Side-chain replacements in a minibinder against a Xenorhabdus tail fiber assembly protein

The target was a tail fiber assembly protein from Xenorhabdus, possibly a single domain of it.

Target sequence: MRIAGPDGLPAWGSIPPPTPEQLKQQAESQKRQLMNIAREKIDICQDAVDLDIATDAEKSSLAEWRKYRVLLYRVDCSTAPDIAWPEQPK

Starting binder sequence: SESKELKEFKQDAIDGLEILIDLARAGDDEEIFKELIKDLANKFKAEAGSGYKDELIDILEKMIDQARKEGVSDSDLQDLIDLLEEIKSS

Predicted starting complex, target first:
Amino acid sequence: MRIAGPDGLPAWGSIPPPTPEQLKQQAESQKRQLMNIAREKIDICQDAVDLDIATDAEKSSLAEWRKYRVLLYRVDCSTAPDIAWPEQPK
Amino acid sequence: SESKELKEFKQDAIDGLEILIDLARAGDDEEIFKELIKDLANKFKAEAGSGYKDELIDILEKMIDQARKEGVSDSDLQDLIDLLEEIKSS
């Protein structure tokens, strides 16, 4: 997995700065990737709950990922690059 | 093919529907559930002036139908149902 720099800005200063529309589209792409991760995590934990074999950790994880997904869905990408991303569960 | 804006709106509506159904199944986040319904209604209302009226009607009808199949009550969907009728009559 590629890790962004500490401030989240690109490390390359020689490219043209992104336009506001490009910044919005980059944020929308990031939001979509994070939404997919959250869906996968929720699905796994929900399967364990549905089969009545979920551990306490899986039930807690399910609650955390559900809350994260709702907060993430509500992120307004039109404010890019000034976006407060919700904290992802561990 | 569809415009980029309509395609993005469809994906956002699908994501919102998935979260809506998941919250309804969980049954313990009623305040967040109600906020999501309002958010979805506001998103559709904002798009209603975009010239995609027939497409919005189709999307909203499918969203309501799928939520019903998953056990969401009409009372919980009322804001979306009212909006659908508003868009159809405008």

All structures and outcomes below reflect how a computational model saw the interface, and none was measured in an experiment.

The first mutant, E8N+L23M, changed the binder's first helix, where E8 had no steady contact and L23 lay against the target's V70. Predicted affinity fell. M23 only grazed V70, and the binder lost interactions with target Y73, R69 and R66. Methionine may have fitted less well than leucine, although the two replacements were not separated.

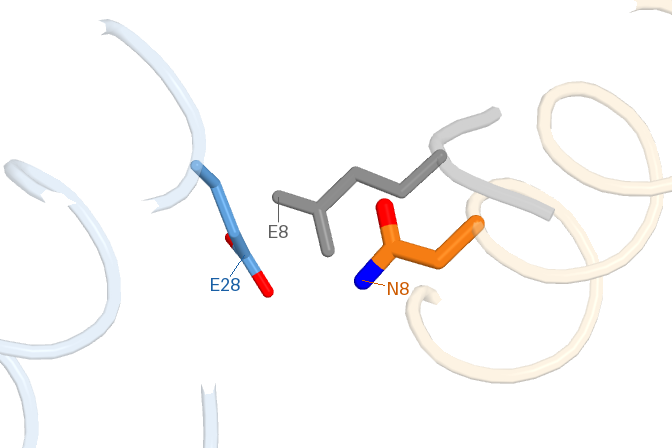
E8N is shown near target E28, with the old side chain in gray, the new one in orange and target residues in blue. Only one of the repeated predictions is pictured each time, with dashes for its possible hydrogen bonds; the text follows the consensus of the predictions, so the two can differ.

D22W replaced a first-helix aspartate that formed salt bridges with the target's R66 and R69. Predicted affinity was about the same. The tryptophan rested on target R66 and V70, while binder L23, A26 and I32 lost their contacts there. New nonpolar packing may have roughly offset the lost charge pairing.

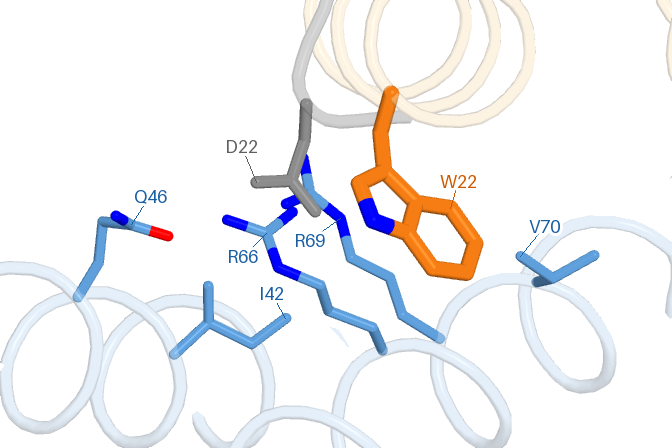
D22W is shown with target I42, Q46, R66, R69 and V70.

In the binder's second helix, E35Q removed the charge from a glutamate paired with target R74. By the model, this mutant was about as likely to bind as the parent sequence. Q35 scarcely reached R74, and binder L40 gained contact with target Y73. The salt bridge appeared dispensable, perhaps because binder D39 also paired with R74.

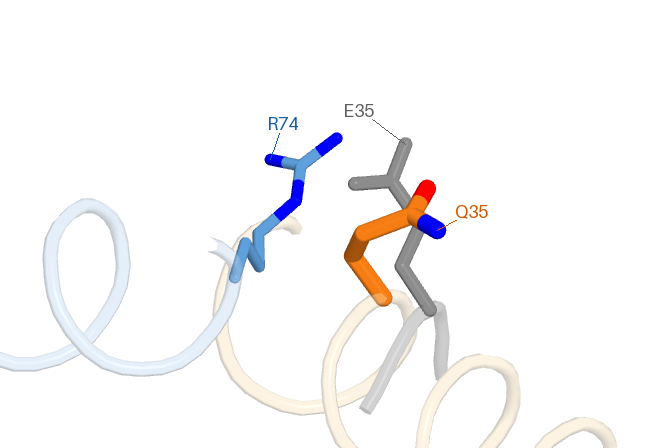
E35Q is shown with target R74.

E8D+E18R shortened the non-contacting E8 and reversed the charge of E18, a first-helix partner of target R39 and R69. The pair was predicted to destabilize the complex. R18 lay close to the like-charged R39, and binder D22 and L23 lost their hold on target R66 and V70, respectively. Repulsion within this arginine-rich patch was the likely cause, though E18R was not tested alone.

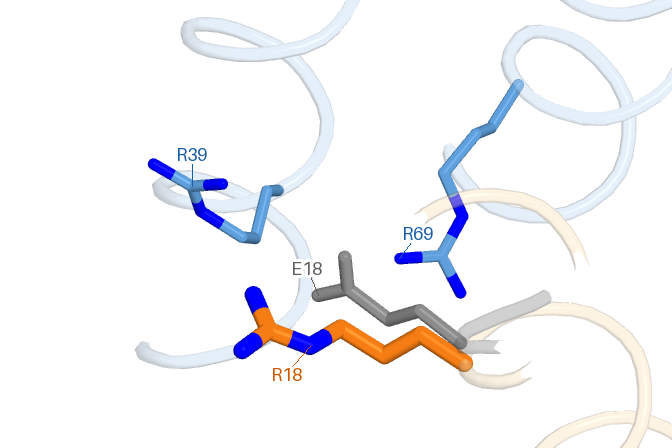
E18R is shown with target R39 and R69.

Binder D12, in the first helix, lay against target Y73 and hydrogen-bonded to it through both backbone and side chain. With D12V, predicted affinity hardly moved. Valine kept the packing and the backbone bond, which suggested that the carboxylate was not essential.

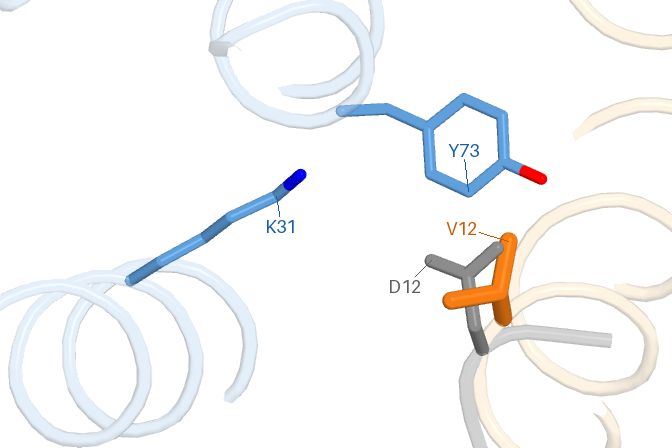
D12V is shown with target K31 and Y73.

E35D shortened the binder glutamate that bridged to target R74 while preserving its charge. The replacement was computed to be neutral. The aspartate made only marginal contact with R74, so this bridge again seemed to contribute little.

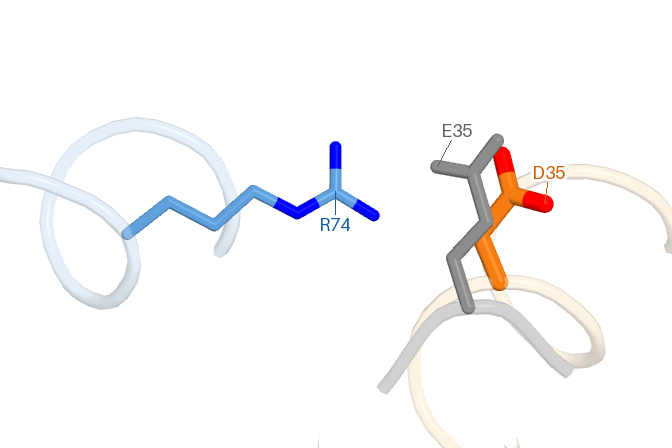
E35D is shown with target R74.

D15Q+I19Y altered the middle of the first helix. Binder D15 had paired with target R39 and touched M35 and Y73, while binder I19 sat against target R69 and Y73. The mutant was far less likely to bind, by the model, and no reliable pose emerged. A tyrosine may have been too large for the space at position 19, but the loss of the neighboring charge could also have mattered.

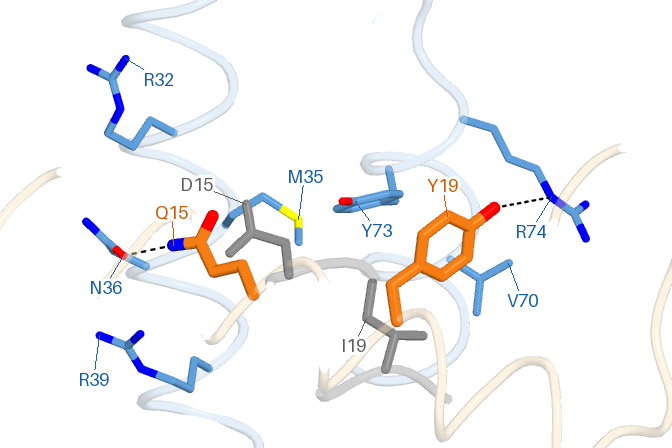
D15Q+I19Y is shown with target R32, M35, N36, R39, V70, Y73 and R74.

K4R+D39A combined a conservative change at binder K4, which had no steady contact, with removal of a second-helix salt bridge to target R74. Predicted affinity rose sharply, and this mutant became the parent sequence. R4 still made no steady contact, whereas A39 packed against R74. Binder L23, I32 and L36 gained contacts with target R66, K67 and V70, respectively, although D12 and D15 gave up some of theirs. A small, uncharged residue may have let the second helix settle more snugly, but neither replacement was tested alone.

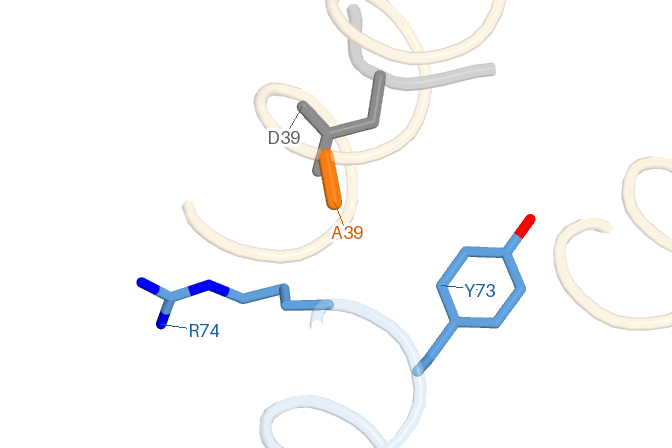
D39A is shown with target Y73 and R74.

I32Q+L40V changed the second helix, where I32 touched target K67 and V70 and L40 touched target Y73. Predicted affinity stayed near that of the parent sequence. Q32 retained V70 but not K67, and V40 still met Y73. Binder R4 gained contacts with target E21, Q25 and E28, possibly compensating for others lost at V70, Y73 and R74.

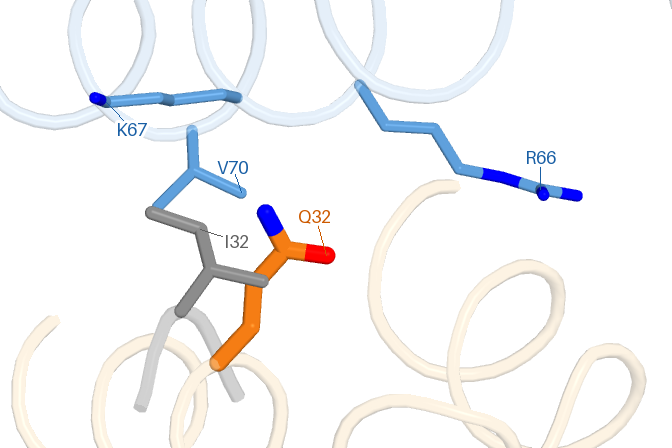
I32Q is shown with target R66, K67 and V70.

I32L exchanged the same binder isoleucine, which lay on target K67 and V70, for its isomer. This was predicted to stabilize the complex, and the mutant was carried forward as the parent sequence. Leucine kept those contacts and also reached target R66. Binder E18 gained a salt bridge to target R69, while binder L36 left V70. Branching farther from the backbone probably suited the surface formed by V70 and the aliphatic stems of R66 and K67.

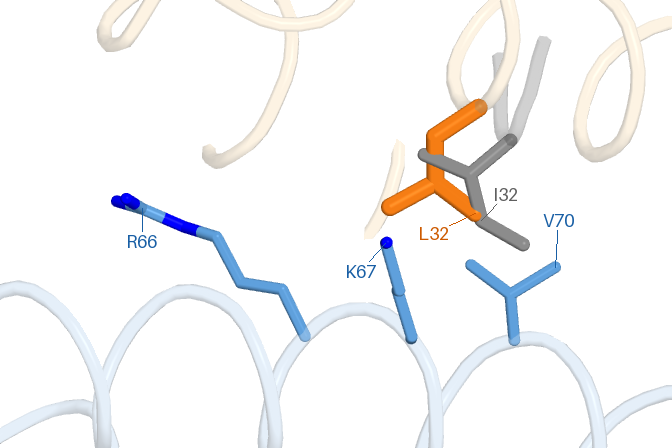
I32L is shown with target R66, K67 and V70.

D12T+G16I placed branched side chains at two first-helix positions facing target Y73. D12 had provided packing and a backbone hydrogen bond there, and G16 had only brushed the tyrosine. The combination was computed to be strongly unfavorable, and the model could not place the binder with confidence. Because valine had been tolerated at position 12, crowding by isoleucine in the space left by glycine was the more plausible explanation.

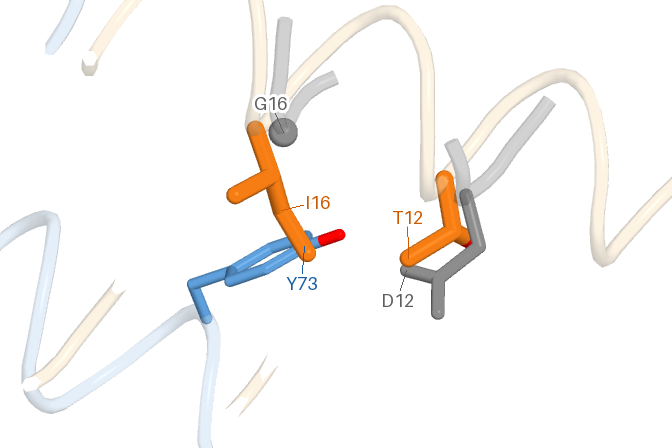
D12T+G16I is shown with target Y73, overlaid on the pose of the parent sequence.

L36A trimmed a second-helix leucine that rested on target Y73. Predicted affinity was essentially unchanged. The alanine made only slight contact with target V70, and binder D12 lost its packing on Y73, but binder D15 gained contacts with target M35 and R39. That rearrangement may have made up for the missing bulk.

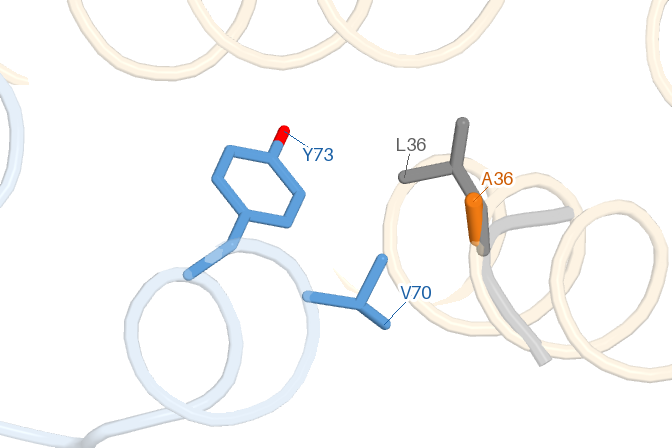
L36A is shown with target V70 and Y73.

D12V+L23R replaced the binder aspartate beside target Y73 and the first-helix leucine that now lay against target R66. Predicted affinity was much lower, and no dependable binding arrangement was found. D12V alone had been neutral in the starting design, which pointed toward L23R. An arginine there would be expected to trade nonpolar packing for repulsion from R66.

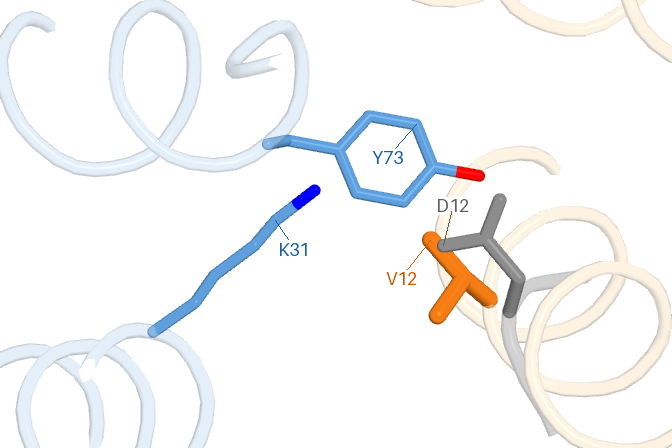
D12V is shown with target K31 and Y73, with the mutant overlaid on the pose of the parent sequence.

I19L changed only the branching of the binder residue lying against target R69 and Y73. The replacement was predicted to destabilize the complex greatly. Leucine kept both contacts and added target V70, so the contacts did not explain the result. Together with the mutant containing I19Y, this suggested that the position depended on the particular shape of isoleucine.

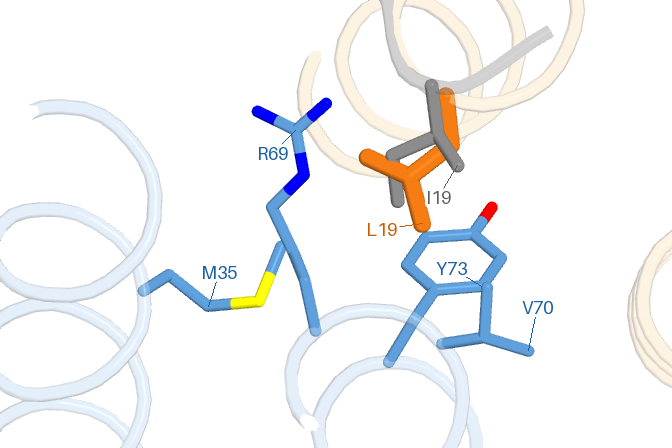
I19L is shown with target M35, R69, V70 and Y73.

D12S+E35D shortened two binder residues, one bonded through its backbone to target Y73 and the other paired with target R74. By the model, binding was about as likely as before. Serine kept the backbone bond and exchanged packing for a side-chain hydrogen bond to Y73. D35 lost the bridge to R74, while binder A39 gained contact with Y73. Both positions again appeared permissive.

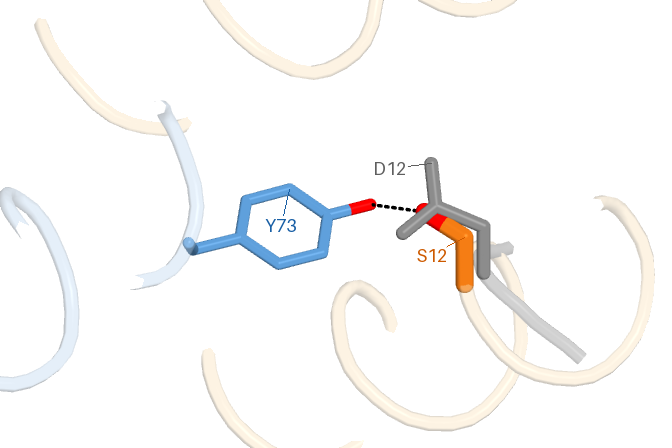
D12S is shown with target Y73.

D22S+E35D removed the binder carboxylate that bridged target R66 and R69 and shortened the one paired with target R74. Predicted affinity fell steeply. S22 barely reached either arginine, whereas D35 kept its salt bridge. Since E35D had been tolerated twice, D22S was probably responsible. Unlike tryptophan, serine offered little packing in exchange for the lost charge.

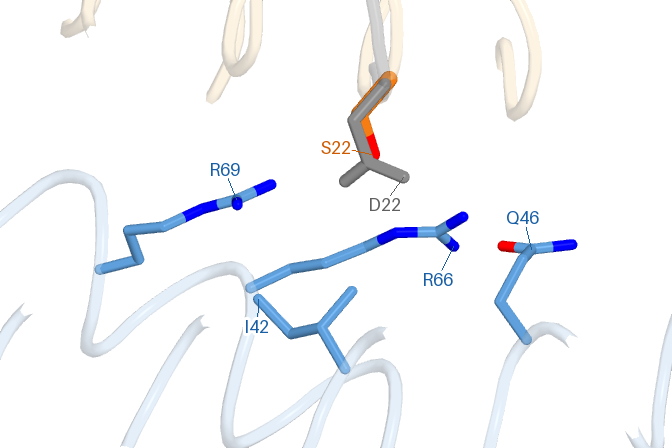
D22S is shown with target I42, Q46, R66 and R69.

The best design overall was K4R+I32L+D39A. It had a confidently modelled interface and a much higher predicted affinity than the starting binder.

Final binder sequence: SESRELKEFKQDAIDGLEILIDLARAGDDEELFKELIKALANKFKAEAGSGYKDELIDILEKMIDQARKEGVSDSDLQDLIDLLEEIKSS

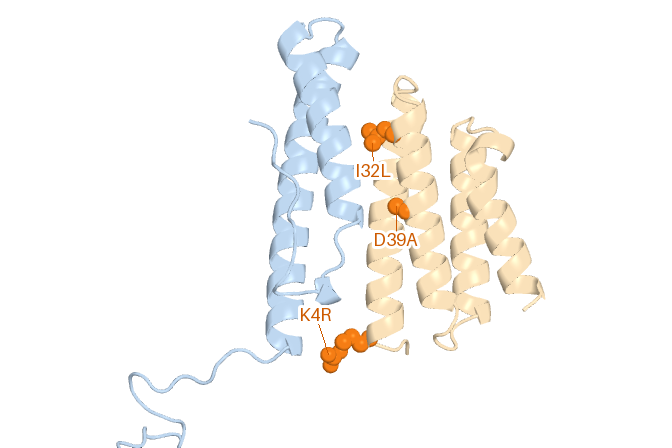
The final complex is shown with the target in pale blue, the binder in pale orange and the side chains that differ from the start as orange spheres.

Overall, the predictions favored a binder that covered target V70 and Y73 with closely fitting nonpolar side chains and met the neighboring arginines with acids. On the first helix, they favored isoleucine at 19 against target R69 and Y73, and probably glycine at 16 and leucine at 23. Binder E18 and D22 supplied negative charge to target R39, R66 and R69, with tryptophan a tolerated alternative at 22. On the second helix, the model preferred leucine at 32 against target R66, K67 and V70, and alanine at 39 against R74, although that alanine was only assessed together with K4R.

Binder positions 12, 35, 36 and 40 accepted substitutions with little predicted effect. The clearest change to avoid was leucine at 19, which was computed to be strongly unfavorable on its own. Results from paired replacements also argued against positive charge at 18 or 23, bulky residues at 16 or 19, and a small neutral residue at 22.